# Side chains at a nanobody's interface with an NTF2 domain

How does a binder grip a surface where greasy patches lie among polar and charged groups? This site, on an NTF2 domain-containing protein from rosids, mixes aliphatic and aromatic side chains with amides and charges across helices, loops and a strand. Covering the nonpolar parts sheds water favorably, but burying a polar group without a partner is costly.

Target sequence: MAASIPEAPIPPPDVVGNAFVHQYYLILHQSPELVHRFYQDDSKLGRPEEGGIMSTTTTMHAINEKILSLGYGEFRAEITTVDSQESYDGGVLVLVTGYLTGNDNVRQKFTQSFFLAPQDKGYFVLNDVFRYVDDAKLQNGNLMLSIVLKVQPLLTRVRDG

Starting nanobody: QVQLVESGGGSVQPGESLRLSCQASGRISSLFVTAWYRQAPGKQRELVARIFHDGTTEYGDSAWGRFTISRDNTRNTVYLQMTSLNVEDTAVYYCNGLRVSRGPRFTLEEYWGRGTQVTVSS

The predicted pose of the binder on its target:
């Protein structure tokens, strides 16, 4: 029956995701004018605008203009986590957290999701959604700590690790 | 283009050890990940161990605690040290490598060796 299809194993989703992230952020820093080549015309690139509204850019040409306008060549990425899942029709969902640090040495925490759609001998980015993450936990940490302190005297600290 | 050649297979008795070698024709350090898979007759090919470019290792369930993967960049070789072998370890062992393209297009170049037979029998 269908259980005997003898195809060579494809790389697992976590290997694909880690390899993609390694390559993507390297090119983003070194050669931002080439990053649009990870995409296709039907790809959607989501970026926050001033005021917090998420913009969506499509076509490779417009994606190139958007990426260049954001000046990523002036930033270096520090990747904290990469999580990947096998997804629809052989695609791979990738979630990234990390920091972008500019020439002013300000570290900005970010998260970014990619959907990698299969293509000949690889993948392209079909969806890309990026968000800076405020350190609101530090600002809202007093609220969460107040809730804990009001309910019980447990000293519960977030463990690093 | 990378060619992978396995060696070190053979026949052993239960409880014995073997070390498999996978030698690359190109630089082994250019591979994002190098892995050992195995396939016993009538079974699907399964992961045994893998080693990433940064030295991180992962093991399949059947190998955990008994097998060790390592890489020697100067000898351009990835090793699989197998200990406490049993009959269920009888299989063809394959070396596998994955290289990420250097350009902005994200392509994966996968390489397979021809395999080396390991037979465990009393």
């Amino acid at each position: 029956m269908a259980a005997s299809i003898p195809e060579a194993p494809i790389p697992p989703p976590d290997v694909v995701g880690n390899a993609f992230v390694h390559q993507y952020y390297l090119i983003l820093h070194q050669s931002p004018e080439l990053v649009h080549r990870f995409y296709q015309d039907d790809s959607k690139l989501g970026r926050p605008e001033e005021g917090g509204i998420m913009s969506t850019t499509t076509t490779m040409h417009a994606i190139n203009e958007k990426i260049l306008s954001l000046g990523y060549g002036e930033f270096r990425a520090e990747i904290t986590t990469v999580d990947s899942q096998e997804s629809y029709d052989g695609g791979v969902l990738v979630l990234v957290t990390g920091y972008l640090t500019g020439n002013d040495n300000v570290r900005q925490k970010f998260t970014q999701s990619f959907f990698l759609a299969p293509q000949d001998k690889g993948y392209f980015v079909l969806n890309d959604v990026f968000r800076y993450v405020d350190d609101a936990k530090l600002q809202n940490g007093n609220l969460m700590l107040s809730i804990v302190l009001k309910v019980q005297p447990l000293l519960t600290r977030v463990r690093d690790g | 283009q990378v060619q992978l050649v396995e060696s070190g297979g053979g026949s052993v008795q239960p409880g014995e050890s073997l070390r498999l070698s996978c030698q690359a024709s190109g630089r082994i350090s250019s591979l994002f990940v190098t892995a050992w898979y195995r396939q016993a007759p009538g079974k699907q090919r399964e992961l045994v161990a893998r080693i990433f470019h940064d030295g991180t290792t992962e093991y399949g369930d059947s190998a955990w605690g008994r097998f060790t993967i390592s890489r020697d960049n100067t000898r351009n070789t990835v090793y699989l040290q197998m200990t406490s072998l049993n009959v269920e370890d009888t299989a063809v062992y394959y070396c596998n490598g994955l290289r990420v393209s250097r350009g902005p297009r994200f392509t994966l170049e996968e390489y397979w060796g021809r395999g080396t037979q390991v037979t465990v029998s009393s």

All structures and outcomes here are computed, and no experiment backs them. Numbering is sequential along each chain, not by an antibody scheme. Each candidate makes one replacement in the baseline, the best nanobody so far.

## L108Y

In CDR3, Leu108 packs against the target's Tyr123 and shares a backbone hydrogen bond with its Lys121. With tyrosine, the modelled interaction is about as strong, so leucine stays. The ring keeps both partners and adds target Pro11 and Gly122, but contacts lost elsewhere in CDR3 may offset this.

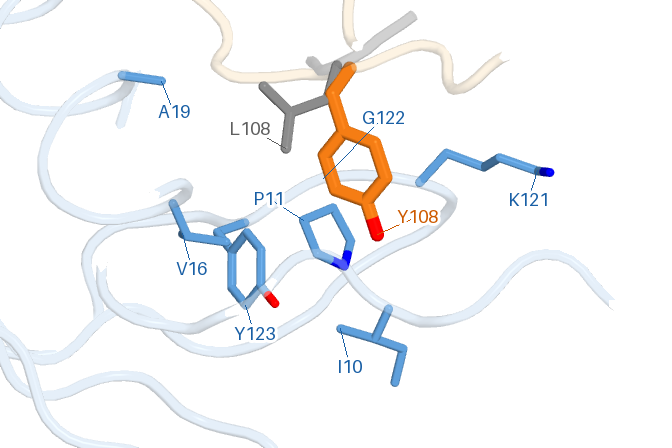
L108Y (old side chain gray, new orange) near target Pro11, Lys121, Gly122 and Tyr123 (blue). Only one of the repeated predictions is pictured each time, with dashes for its possible hydrogen bonds; only those that persist from model to model count as bonds in the text.

## V100I

Val100, also in CDR3, rests against the target's Gln23. Isoleucine leaves the modelled interaction essentially unchanged and is not kept. It also reaches target Ala19, while binder Leu108 loses Tyr123, suggesting an even trade.

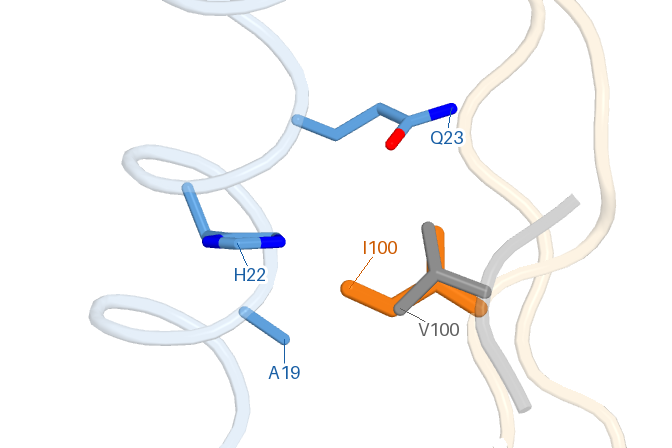
V100I beside target Ala19, His22 and Gln23.

## F106I

Phe106 of CDR3 nestles among the target's Ala19, Phe20, Phe38 and Tyr123, and bonds backbone to backbone with Tyr123. Isoleucine makes the modelled interaction much weaker. No reliable binding arrangement emerges, probably because a short, branched chain cannot fill this aromatic pocket.

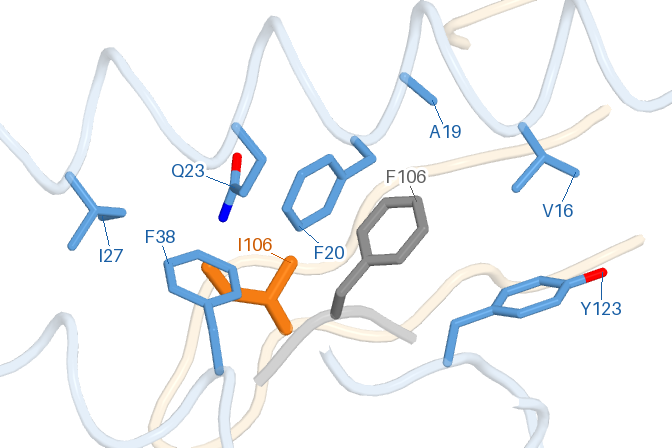
F106I, laid onto the baseline pose, among target Ala19, Phe20, Phe38 and Tyr123.

## R102Q

CDR3's Arg102 only grazes the target's Gln23 and Ile27. Glutamine brings no real change in the modelled interaction, and arginine remains. The new residue's backbone hydrogen-bonds to Gln23, but the lost charge seems unimportant.

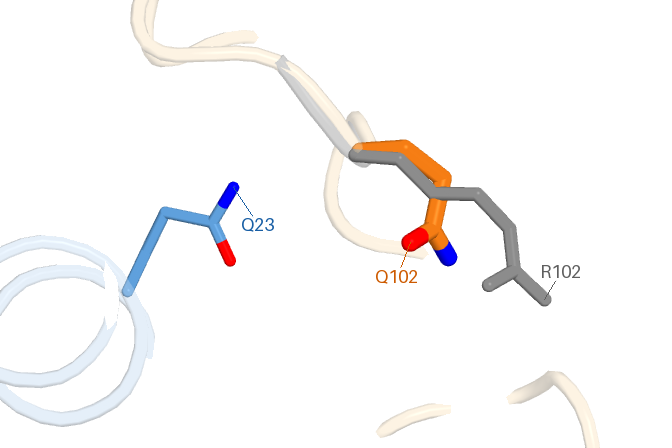
R102Q beside target Gln23.

## L108K

Lysine replaces Leu108, the partner of target Lys121 and Tyr123. The modelled interaction weakens sharply, and the nanobody cannot be placed with confidence. A charge probably suits this nonpolar contact poorly.

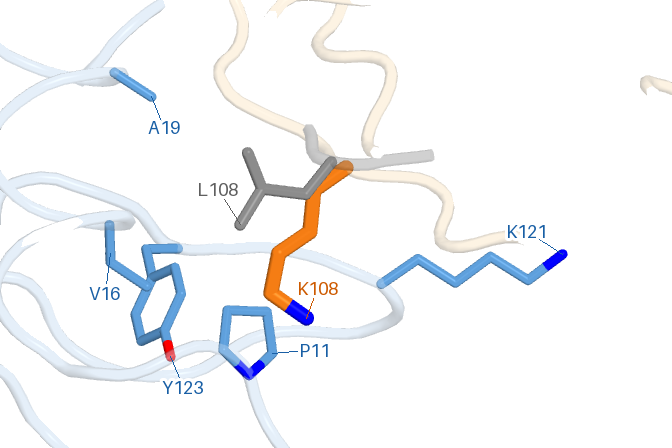
L108K near target Pro11, Val16, Lys121 and Tyr123.

## P104A

Pro104 in CDR3 lies against the target's Leu34, Arg37 and Phe38. With alanine the modelled interaction gets stronger, and this candidate becomes the baseline. Alanine touches the same residues, so contacts do not explain the gain; removing proline's ring may let the backbone settle more comfortably.

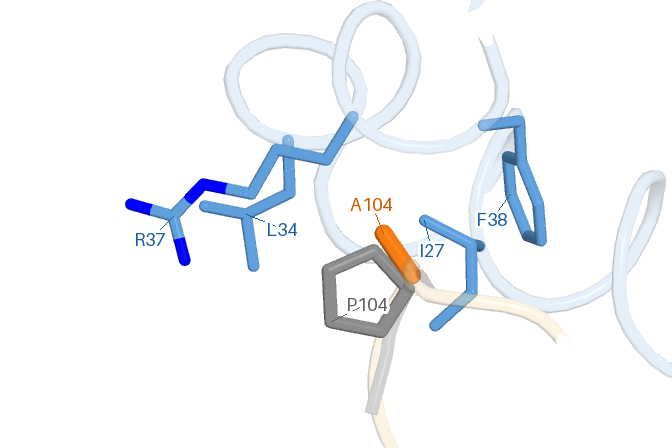
P104A against target Leu34, Arg37 and Phe38.

## L108D

Aspartate now replaces Leu108, beside target Lys121 and Tyr123. The result is a far weaker modelled interaction, with no dependable pose. Since both charges fare badly and tyrosine is tolerated, this position appears to need an uncharged side chain that can pack.

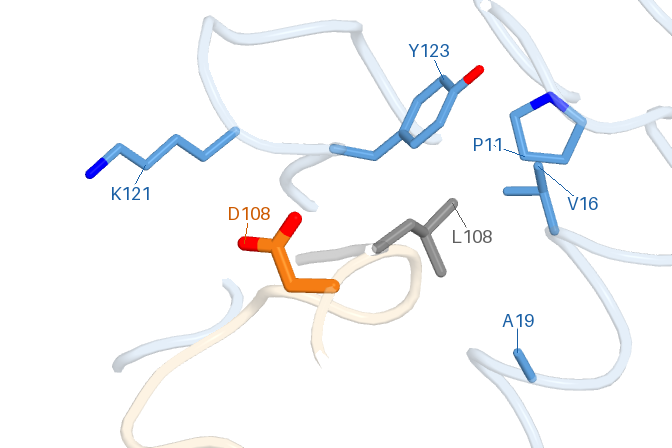
L108D near target Pro11, Val16, Lys121 and Tyr123.

## R102I

In the current baseline, Arg102's backbone hydrogen-bonds to target Gln23. The modelled interaction holds roughly level with isoleucine, which is not adopted. It packs against target Ile27, Arg37 and Phe38, but the binder's Ser101 and Gly103 lose their bonds to Gln23. Gains and losses plausibly cancel.

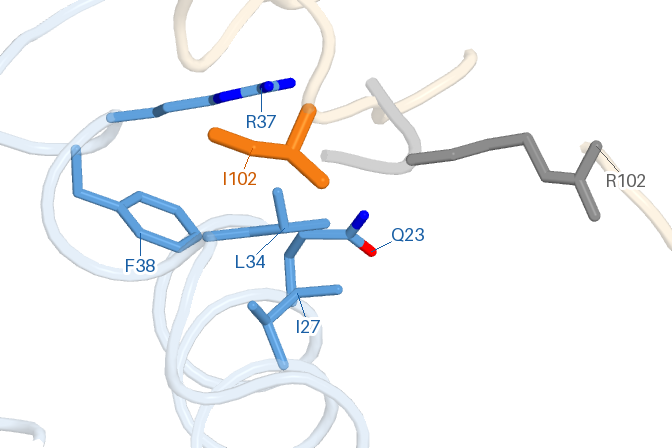
R102I, with the baseline laid onto the new pose, near target Gln23, Ile27, Arg37 and Phe38.

## F32T

Phe32 in CDR1 covers Asn18, Ala19 and His22 on a target helix. Threonine weakens the modelled interaction greatly. Only the Ala19 contact survives, which suggests that the ring's breadth is needed to span these helical turns.

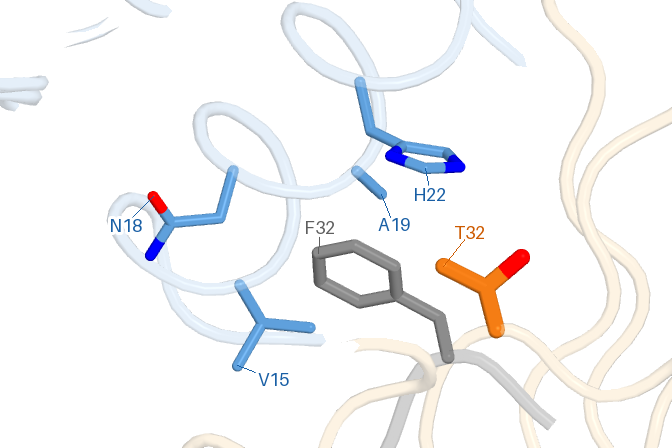
F32T facing target Asn18, Ala19 and His22.

## F52Y

CDR2's Phe52 leans on the target's Val15. Tyrosine strengthens the modelled interaction and joins Ala104 in the baseline. The residue now hydrogen-bonds to target Asn18, so the gain likely comes from giving that amide a hydroxyl partner.

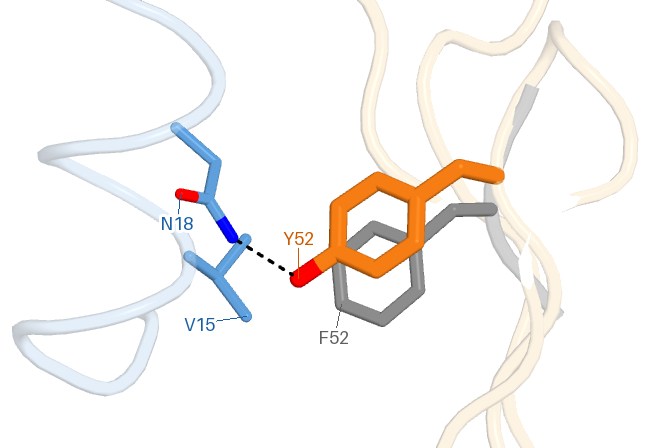
F52Y beside target Val15 and Asn18.

## R102K

Arg102, at this point just brushing target Gln23, becomes lysine. The modelled interaction hardly moves, and arginine stays. Lysine's contact is equally faint, consistent with a permissive position at the rim.

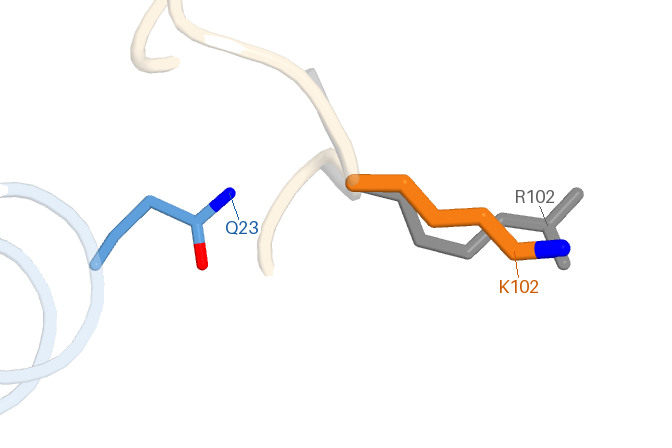
R102K beside target Gln23.

## V100F

Phenylalanine replaces Val100, which rests on target Gln23. A much weaker modelled interaction follows. The ring lies on target Val15 and Ala19 instead, and neighboring CDR3 residues gain contacts, so contacts alone do not explain the drop. Perhaps the ring strains the loop where isoleucine could still fit.

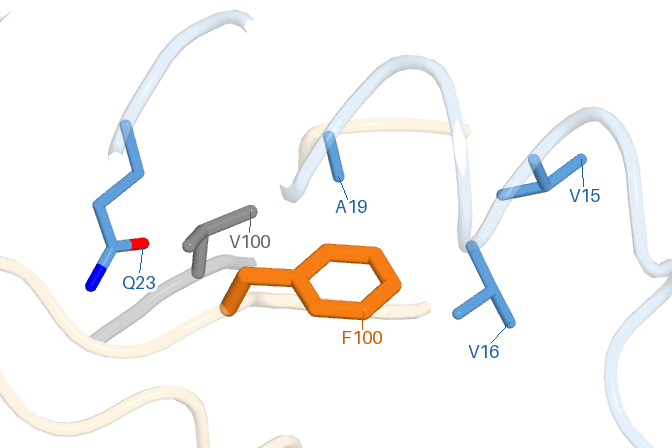
V100F near target Val15, Val16, Ala19 and Gln23.

## F106W

Tryptophan takes Phe106's place among target Ala19, Phe20, Phe38 and Tyr123. The modelled interaction becomes far weaker. The indole touches the same residues, but the backbone bond to Tyr123 disappears, as do those from binder Ser101 and Gly103 to target Gln23. The larger ring probably displaces the loop.

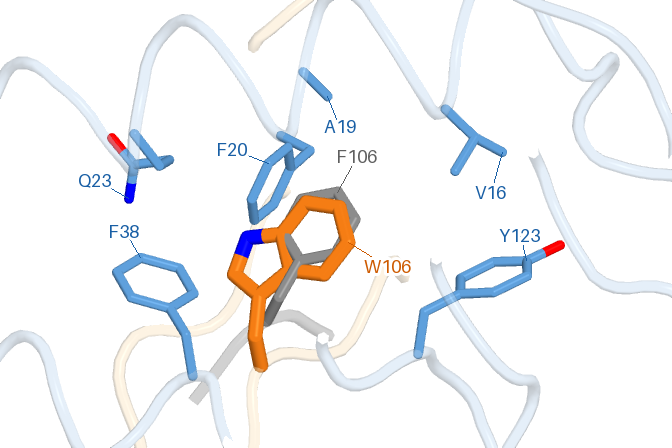
F106W among target Ala19, Phe20, Phe38 and Tyr123.

## L98F

Leu98 of CDR3 now only skims the target's Pro11 and Val15. Phenylalanine yields a stronger modelled interaction and is carried forward. Its ring packs against target Pro11, Pro12 and Val15, apparently filling space that leucine left open. Binder Ala104 also gains a backbone bond with target Phe38, and binder Val33 reaches Val15.

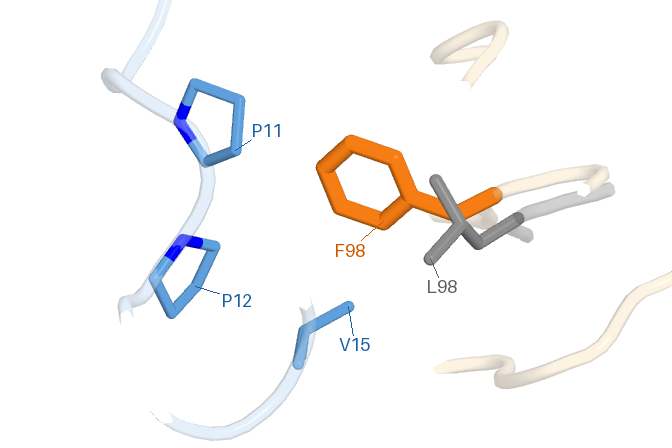
L98F against target Pro11, Pro12 and Val15.

## A104R

Ala104 touches target Leu34 and Phe38 and bonds to Phe38's backbone. With arginine, the modelled interaction gets weaker. Those contacts give way to a faint touch on target Arg37, and binder Leu108 leaves Tyr123. Bulk is a likely cause, perhaps compounded by like charges.

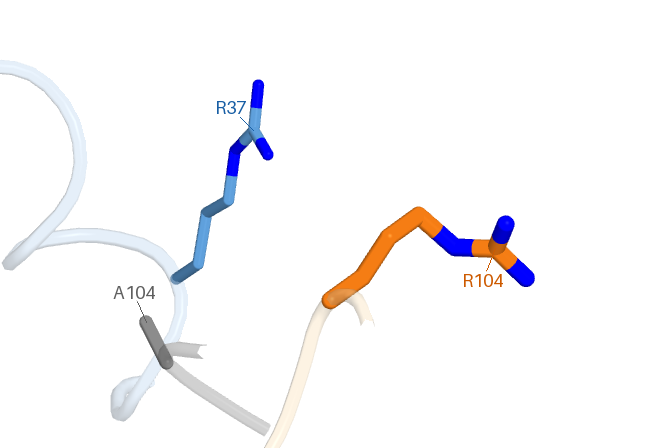
A104R, with the baseline laid onto the new pose, near target Arg37.

## A104W

Tryptophan replaces Ala104 beside target Leu34 and Phe38. This too weakens the modelled interaction. The indole packs against target Arg37, but alanine's contacts and backbone bond vanish, suggesting that charge is not the main obstacle.

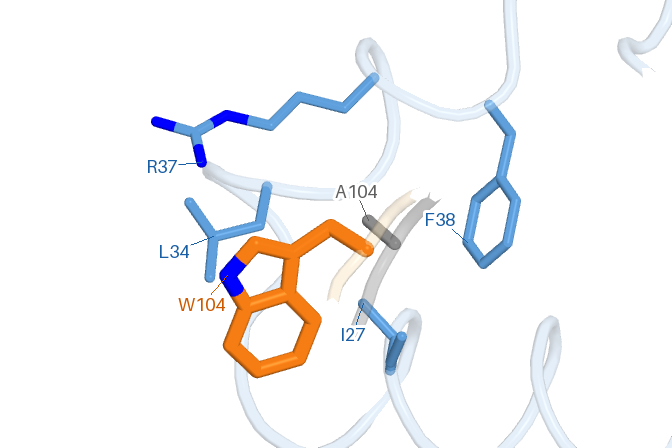
A104W near target Ile27, Leu34, Arg37 and Phe38.

## A104M

Methionine is tried in place of Ala104, against target Leu34 and Phe38. The modelled interaction again weakens, so alanine stays. Methionine reaches only target Arg37, and binder Ser101 and Gly103 lose their bonds to Gln23. Even a flexible chain seems too large here.

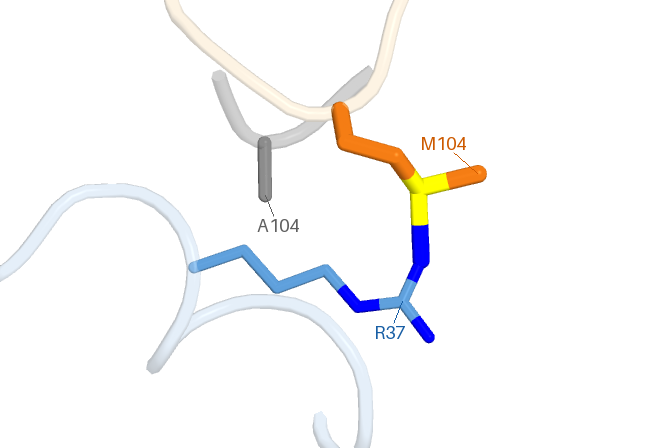
A104M, with the baseline laid onto the new pose, near target Arg37.

## The final design

The best design combines P104A, F52Y and L98F. Its modelled interaction is much stronger than the starting nanobody's, and its interface is predicted with confidence.

Final nanobody: QVQLVESGGGSVQPGESLRLSCQASGRISSLFVTAWYRQAPGKQRELVARIYHDGTTEYGDSAWGRFTISRDNTRNTVYLQMTSLNVEDTAVYYCNGFRVSRGARFTLEEYWGRGTQVTVSS

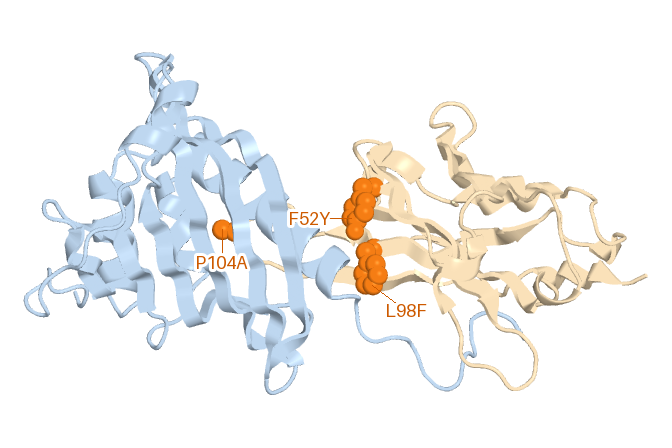
The final complex, with the target pale blue, the binder pale orange and the side chains from P104A, F52Y and L98F as orange spheres.

## What this target wants from a binder

The predictions favor aromatic rings matched to their surroundings. Phenylalanine suits binder position 106, in the pocket of target Ala19, Phe20, Phe38 and Tyr123. It also suits position 32, across target Asn18, Ala19 and His22, and position 98, over target Pro11, Pro12 and Val15. Tyrosine at 52 supplies a hydrogen bond to target Asn18.

In the rest of CDR3, the predictions favor alanine at 104, a modest aliphatic residue at 100, and leucine or tyrosine at 108, while 102 tolerates varied chemistry. The loop's backbone bonds to target Gln23, Phe38, Lys121 and Tyr123 appear worth preserving.

The predictions argue against charge at 108, bulk at 104, phenylalanine at 100, threonine at 32, and either isoleucine or tryptophan at 106. Extra contacts are no guarantee of a stronger modelled interaction, especially when they cost the loop its hydrogen bonds.